Substitutions in a minibinder against a bacterial sce7726 family protein

The starting design is a helical minibinder of 81 residues that rests its first and fourth helices against the target, a bacterial protein of the sce7726 family.

Target sequence: MKSLYNYLKKSYRNEYFYKNTILNKLLRGRHSINTTTALSEMPIGKSIADFILLNGKGVVYEIKTELDKLDRLDNQINDYYEVFNYVVVITNDKHLNKVMARYKDTTVGILVLTTRNTLSEVQKPKENNSLLNTKAMYNFLRKEERKRVIAQNHM

Starting design: MSLFDFFRLLGNAGSSKEYLELLKELKKYMEKEGFDKKTIKKVEEMIKKAKEAVKKGEEVNASDMVNVYTAVLIAYLRMQQ

Structure prediction before any mutation:
């Protein structure tokens, strides 16, 4: 039990650093820190978005690590398009072929975190309004408010 | 009435006419709450488009709805910091 607990804690901490490294690269290279609002681990529908970057428009970033399975990715992307019209998948070399097979020539943006630790754009995201759902939009605002209040009180 | 109440009502609007009236009330709320004028101007532009949709008997454009929603969301979140 202690070894399983320590493994799970280390794996969560490593994923946390991995995702925050990617966030920093997005903010420094592709967005402006001073004009961009970032939300992390944000519920959208039945899914949890890794990052939502807001600067004139809203872009949802979903990060798939080498350990992740892609089984839920279609459902996640559909949930995100109910609220935001830009979605980007950030993948790695292990999953790139599967991600490309599913989303090449779609509206979904595709970035790869290379072995040299750089973000490479494989496919630029396009606007997609086809799944927008006004009820999902207001539910997102409710969930964002609740999460922010809980985080403030947890201090 | 809160910002969330406005978006809930906007999401349940049954016609472009109902949507237009809700946008007008949202603008009044945003002016009272001290939203910046760039954001209020975007709501005003959406009111103009909604008036055109009402005249034509059409629904409001989904892309325009997302753009207004995103702009108001951004302004709201900045006010919470």
């Amino acid at each position: 039990m202690k070894s399983l607990y320590n493994y799970l804690k280390k794996s969560y901490r490593n994923e946390y650093f991995y995702k925050n490294t990617i966030l920093n690269k997005l903010l420094r290279g592709r967005h402006s820190i001073n004009t961009t609002t970032a939300l992390s681990e944000m519920p959208i529908g039945k899914s949890i978005a890794d990052f939502i970057l807001l600067n004139g428009k809203g872009v949802v970033y979903e990060i798939k690590t080498e350990l992740d399975k892609l089984d839920r990715l279609d459902n996640q992307i559909n949930d995100y398009y109910e609220v935001f019209n830009y979605v980007v998948v950030i993948t790695n070399d292990k999953h790139l072929n599967k991600v490309m097979a599913r989303y090449k020539d779609t509206t979904v943006g595709i970035l790869v975190l290379t072995t040299r630790n750089t973000l490479s754009e494989v496919q630029k995201p396009k606007e997609n309004n086809s799944l927008l759902n006004t009820k999902a939009m207001y539910n997102f605002l409710r969930k964002e408010e609740r999460k922010r209040v809980i985080a403030q009180n947890h201090m | 009435m809160s910002l969330f109440d406005f978006f809930r009502l906007l999401g349940n609007a049954g016609s472009s006419k109902e949507y237009l009236e809700l946008l007008k009330e949202l603008k009044k709320y945003m002016e009272k709450e001290g939203f910046d004028k760039k954001t209020i101007k975007k709501v005003e532009e959406m009111i103009k488009k909604a008036k055109e949709a009402v005249k034509k008997g059409e629904e409001v454009n989904a892309s325009d709805m997302v753009n207004v929603y995103t702009a108001v969301l951004i302004a709201y979140l900045r006010m919470q910091q």

Helix 1 of the binder lays F4, F7 and R8 along a target helix bearing Y138, L141, R142 and E145. Helix 4 makes the longer contact. At one end, its S63 hydrogen-bonds to the target's loop residues E127 and N129. Further along, its Y69, L73, I74 and L77 cover a largely nonpolar surface that includes the target's L39, L54, V83, F84, M137 and F140, while its Y76 and Q80 reach the target's R148.

All structures and binding effects here are computed, not measured. Each mutant is compared with its parent, the best design up to that point.

1. The binder with F7L is predicted to bind the target less avidly than the parent. In the parent, this helix 1 phenylalanine lies against the target's Y138 and L141. The mutant cannot be placed on the target with confidence, so its contacts are unknown. Leucine keeps the hydrophobic character but probably cannot replace the broad face of the ring. F7 stays.

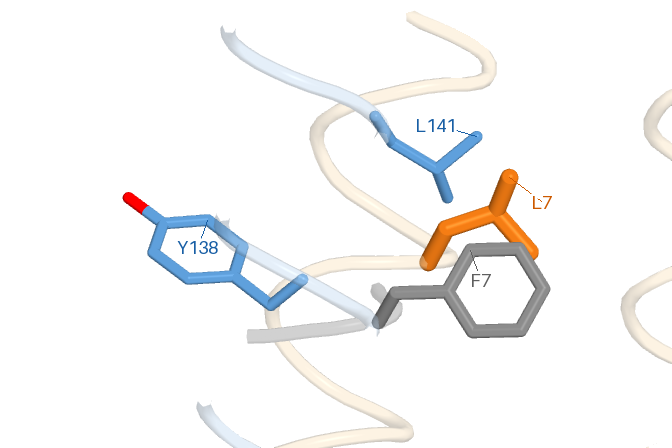
F7L beside the target's Y138 and L141, with the old side chain in gray, the new one in orange and target residues in blue. Dashes in these pictures mark polar contacts in a single prediction; the discussion ignores those that don't recur across predictions.

2. Within helix 4 of the binder, Y69I increases the predicted affinity. The tyrosine packs against the target's V83, M137 and L141 and hydrogen-bonds to the M137 backbone, whereas isoleucine only grazes T134 and M137. The binder also shifts on the target. Its N67 gains a hydrogen bond to N129 and its I74 reaches K57 and G58, while its G11, S63 and V66 lose their links to T134, E127 and N85, respectively. Removing the bulky ring may let the whole helix settle more favorably, even though this position touches less. Y69I becomes the parent.

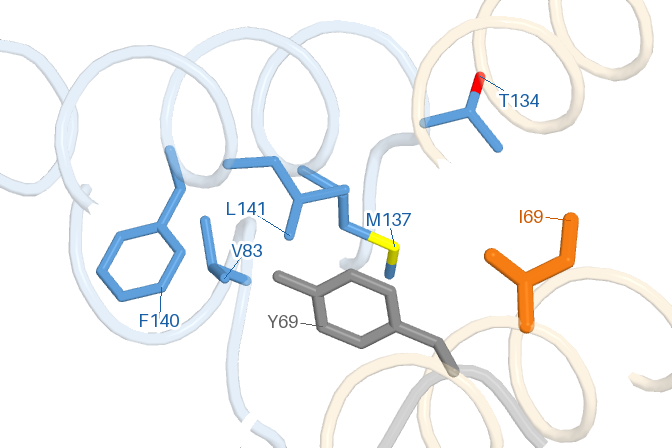
Y69I with the target's V83, T134, M137, F140 and L141.

3. Incorporating L77V is expected to reduce affinity sharply. In the parent, L77 of helix 4 nestles among the target's L54, F84, F140 and E144. No reliable pose emerges with valine, which is shorter and branches next to the backbone. It probably falls short of this mostly hydrophobic pocket and suits the helix less well. The substitution is dropped.

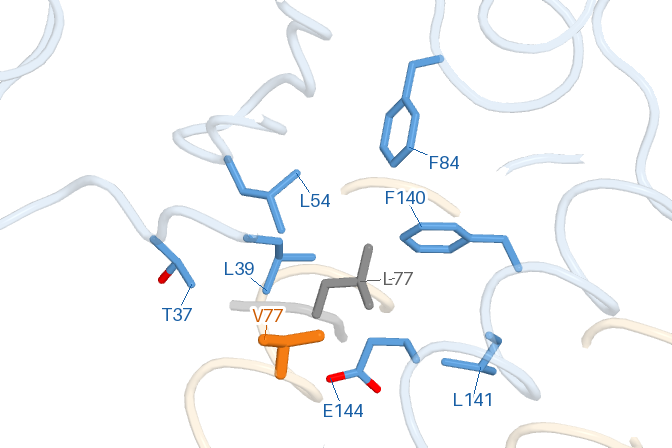
L77V among the target's L39, L54, F84, F140 and E144.

4. Should the binder carry L77R, its predicted affinity falls steeply. Arginine could in principle pair with the target's E144, but the model finds no convincing arrangement of the complex. A likely difficulty is that a long, charged side chain must occupy the space where leucine meets the target's L54, F84 and F140. The parent is kept.

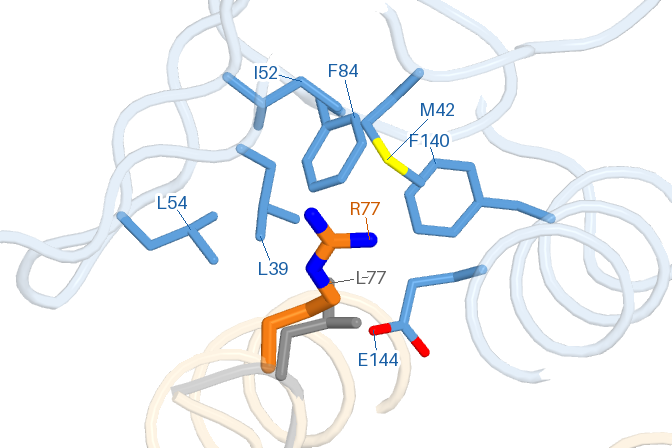
L77R, laid onto the parent's pose, with the target's L39, L54, F84, F140 and E144.

5. Against the target, the L77F mutant is predicted to perform far worse than the parent. Its position on the target is also uncertain. Phenylalanine is hydrophobic, but its rigid ring may not fit where leucine lies between the target's L54, F84 and F140. Together with valine and arginine, it suggests a pocket selective for shape as well as chemistry. L77 remains.

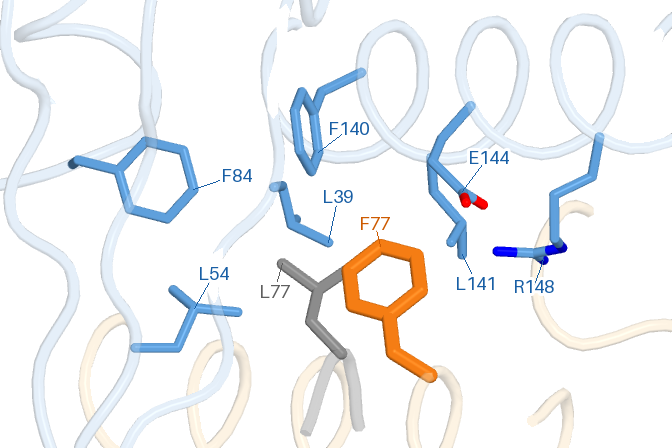
L77F near the target's L39, L54, F84, F140 and E144.

6. The L73K mutant's affinity appears, in the model, to be much lower than the parent's. L73 sits a helical turn before L77 and rests on the target's M137 and L141. The lysine version has no dependable pose, plausibly because burying a charge against these nonpolar side chains costs water contacts that nothing replaces. L73 is retained.

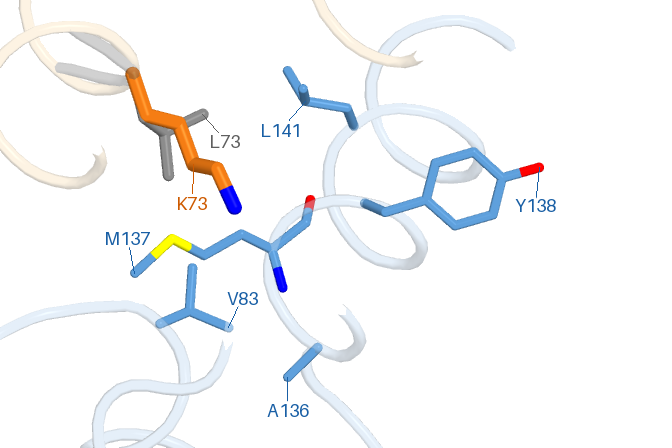
L73K, laid onto the parent's pose, with the target's V83, M137, Y138 and L141.

7. The binder with Q81I is expected to bind less avidly than the parent. Q81, the final residue, lies just beyond helix 4 and touches T37 on a target strand. With isoleucine, the binder's placement becomes uncertain. A polar side chain may suit this chain end better, though the modest original contact does not explain the loss. Q81 stays.

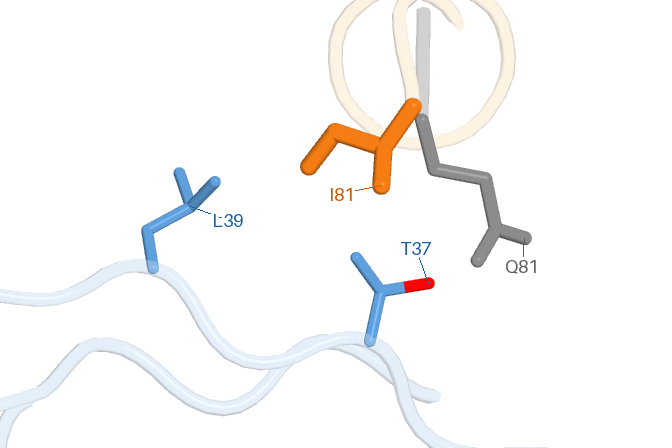
Q81I next to the target's T37 and L39.

8. Within helix 1, F7H greatly decreases the computed affinity. In this parent, F7 packs against the target's L141, and the histidine mutant yields no trustworthy complex. Histidine offers a ring, but a smaller and more polar one. Taken with F7L, this suggests that the site wants both the size and the hydrophobic face of phenylalanine, which is kept.

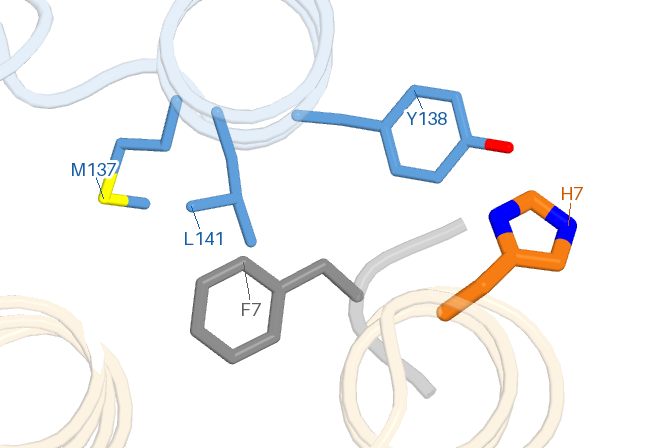
F7H with the target's M137, Y138 and L141.

9. Incorporating N67Q is predicted to boost affinity substantially. At this helix 4 position, asparagine and glutamine both hydrogen-bond to and pack against the target's loop residue N129. Elsewhere, the binder's F7 regains contact with Y138 and its R78 loses contact with N55. These small differences do not account for so large a gain. Glutamine's extra methylene may allow a more relaxed hydrogen bond, and glutamine generally favors a helix more than asparagine does. The new parent is Y69I+N67Q.

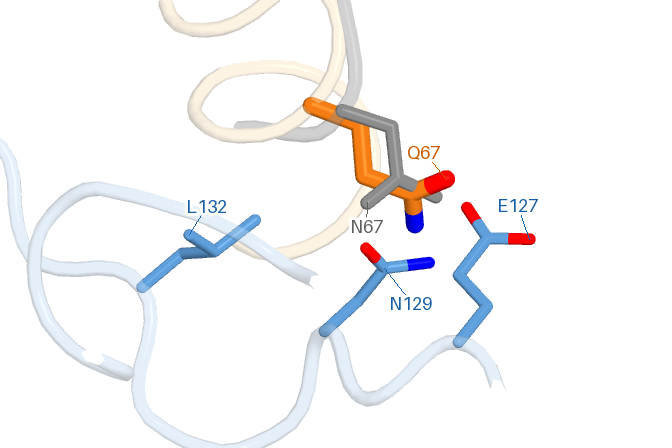
N67Q beside the target's E127, N129 and L132.

10. Should the binder carry Y76N, its affinity is expected to fall. The helix 4 tyrosine does two jobs, packing against the target's L141 and hydrogen-bonding to R148. Asparagine scarcely brushes L141 and loses the hydrogen bond. Although it is polar, it seems too short to reach the partner that tyrosine's hydroxyl can. Y76 remains.

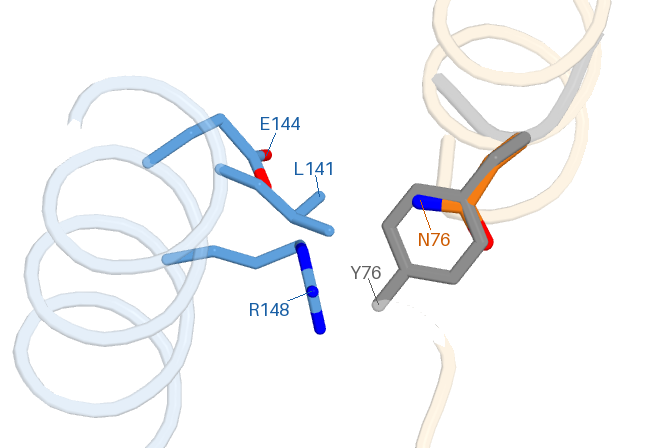
Y76N with the target's L141, E144 and R148.

11. Against the target, the F4W mutant performs worse than the parent in the prediction. F4, near the start of helix 1, lies on the target's Y138 and R142. Tryptophan keeps both, reaches L141 and adds a hydrogen bond to E145, so the contacts alone do not explain the decline. The larger ring may be awkward to accommodate, and extra contacts need not mean a better fit. Tryptophan is not carried forward.

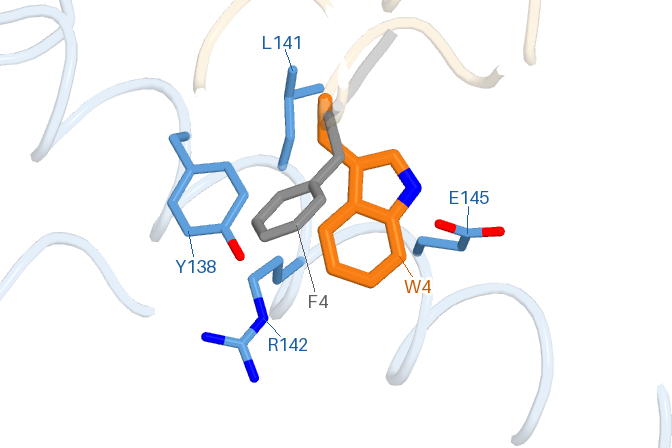
F4W against the target's Y138, L141, R142 and E145.

12. The R8D mutant's computed affinity is much lower than the parent's. The long arginine side chain of helix 1 lies against the target's Y138, which aspartate hardly reaches. The binder's F7 also loses Y138 and its L73 loses F140, although its F4 picks up L141 and E145. Arginine can pair favorably with an aromatic ring, and the mutant gives up both its length and its positive charge, so either could matter. R8 stays.

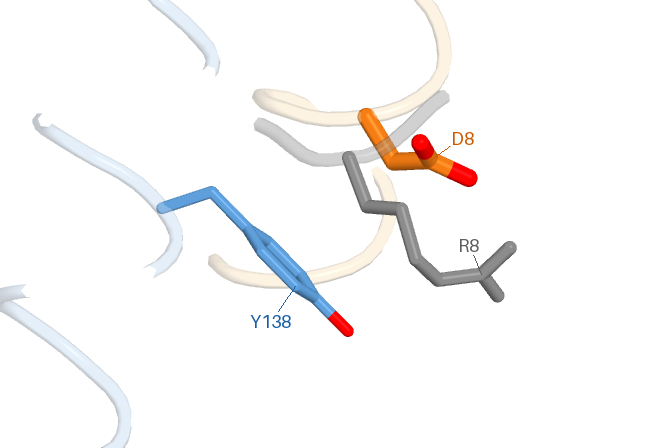
R8D beside the target's Y138.

13. The binder with F4L is predicted to bind more avidly than the parent. Leucine preserves phenylalanine's packing on the target's Y138 and R142 and adds L141. On helix 4, the binder's T70 now touches M137 and its Y76 hydrogen-bonds to E145. Given the tryptophan result, a compact nonpolar side chain seems to fit here better than a ring, perhaps letting both helices seat more closely. The parent becomes Y69I+N67Q+F4L.

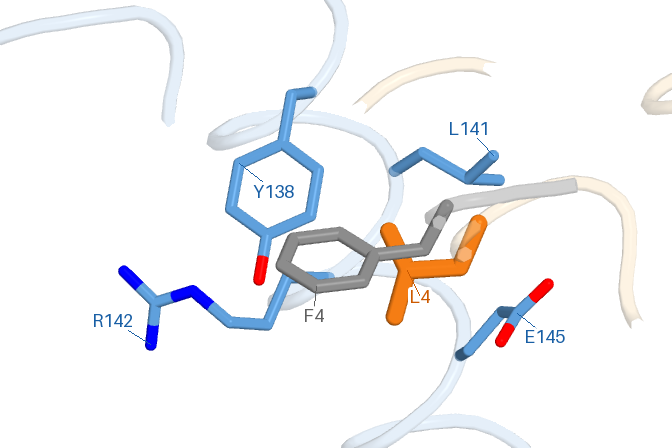
F4L with the target's Y138, L141, R142 and E145.

14. At the same position, L4E decreases the modelled affinity. Glutamate still packs on the target's Y138, L141 and R142 and adds a hydrogen bond to the R142 backbone, but it brings a negative charge close to E145. The binder's Q67 loses its hold on N129 and its T70 leaves M137, while its L10, V66 and Q81 gain contacts with T134, N129 and L39, respectively. Charge repulsion and the lost Q67 hydrogen bond plausibly outweigh these additions. L4 is kept.

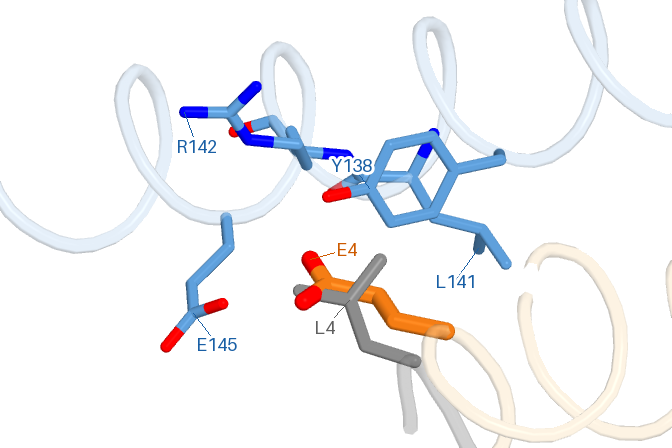
L4E near the target's Y138, L141, R142 and E145.

15. Incorporating V66G is expected to raise affinity. The valine, early in helix 4, packs against the target's loop residue L132, while glycine makes only glancing contact with L132 and M137. The binder's T70 gains a hydrogen bond to the backbone of the target's V83, although its L73 loses M137 and its L77 loses F84. Glycine usually destabilizes a helix, but here the missing side chain may allow a closer approach that pays for it. V66G joins the parent.

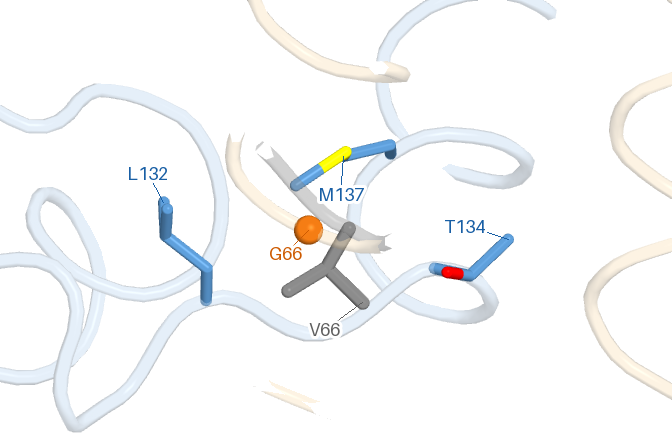
V66G with the target's L132, T134 and M137.

16. Should the binder carry I69F, its predicted affinity drops. Isoleucine touches the target's M137, and phenylalanine touches T134 as well. The added contact does not explain the loss, but the result agrees with the earlier gain on replacing tyrosine: an aromatic ring seems too bulky for this part of helix 4. I69 stays.

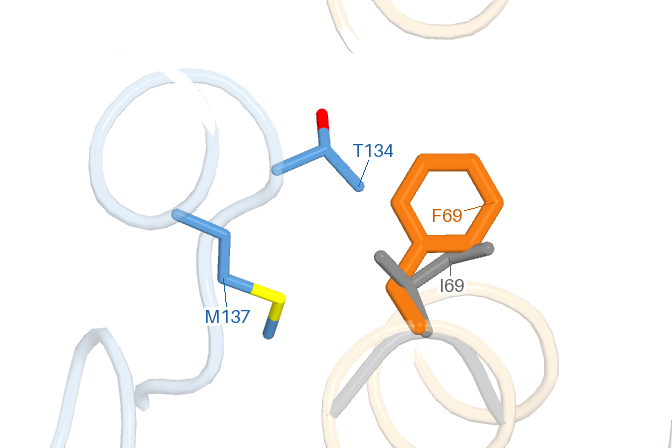
I69F beside the target's T134 and M137.

17. Against the target, the I69N mutant is predicted to perform about on par with the parent. Asparagine keeps the contact with the target's M137 and hydrogen-bonds to T134, while the binder's F7, L73 and L77 pick up T134, M137 and F84, respectively. The new bond may simply offset the cost of sheltering a polar group. Modest size appears to matter more here than hydrophobicity. With no clear gain, I69 is retained.

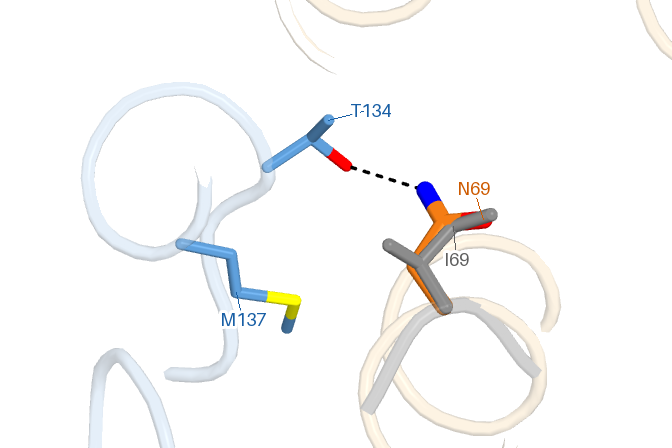
I69N with the target's T134 and M137.

18. The G11P mutant's modelled affinity is roughly the same as the parent's. This helix 1 glycine only skims the target's T134 and K135. Proline packs against both, and the binder's I69 also gains T134. Any benefit may be cancelled by the strain proline tends to put on a helix. G11 remains.

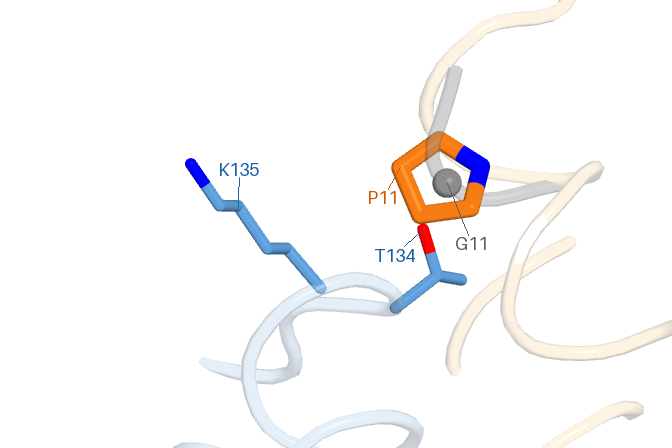
G11P next to the target's T134 and K135.

The best design overall is F4L+V66G+N67Q+Y69I. It is predicted to bind far better than the starting design, and its interface is modelled with confidence.

Final design: MSLLDFFRLLGNAGSSKEYLELLKELKKYMEKEGFDKKTIKKVEEMIKKAKEAVKKGEEVNASDMGQVITAVLIAYLRMQQ

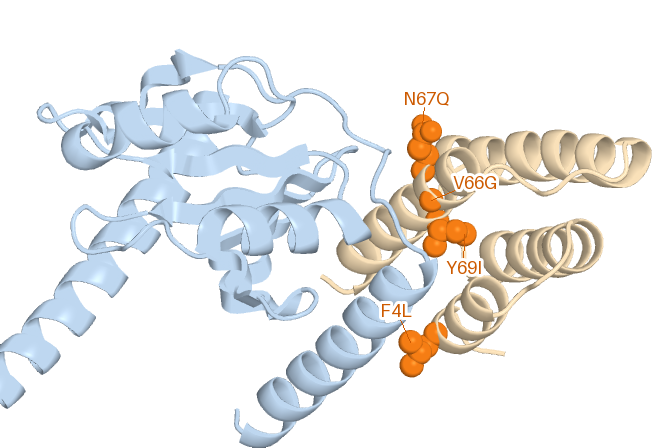
The final complex, with the target in pale blue, the binder in pale orange and the side chains that differ from the start as orange spheres.

The predictions favor a binder that keeps a well-fitted hydrophobic core on this target. On helix 4, that means leucine at 73 against the target's F84, F140 and L141, and leucine at 77 against L39, L54, F140 and E144. On helix 1, it means a compact leucine at 4, phenylalanine at 7 and a long arginine at 8, gathered around the target's Y138 and L141. Around this core, the models favor polar groups with enough reach: the binder's Q67 for the target's N129, and its Y76, which covers L141 while hydrogen-bonding to E145. Glutamine also fares better than isoleucine at the binder's terminal position 81.

Near the target's L132 to M137, the predictions favor less bulk, with glycine at binder position 66 and isoleucine or asparagine at 69. They disfavor rings at 4 and 69, charges at 73 and 77, acidic side chains at 4 and 8, smaller residues at 7 and 76, and either shrinking or enlarging L77. Throughout, the way the helices seat as a whole appears to count for more than how much any single side chain touches.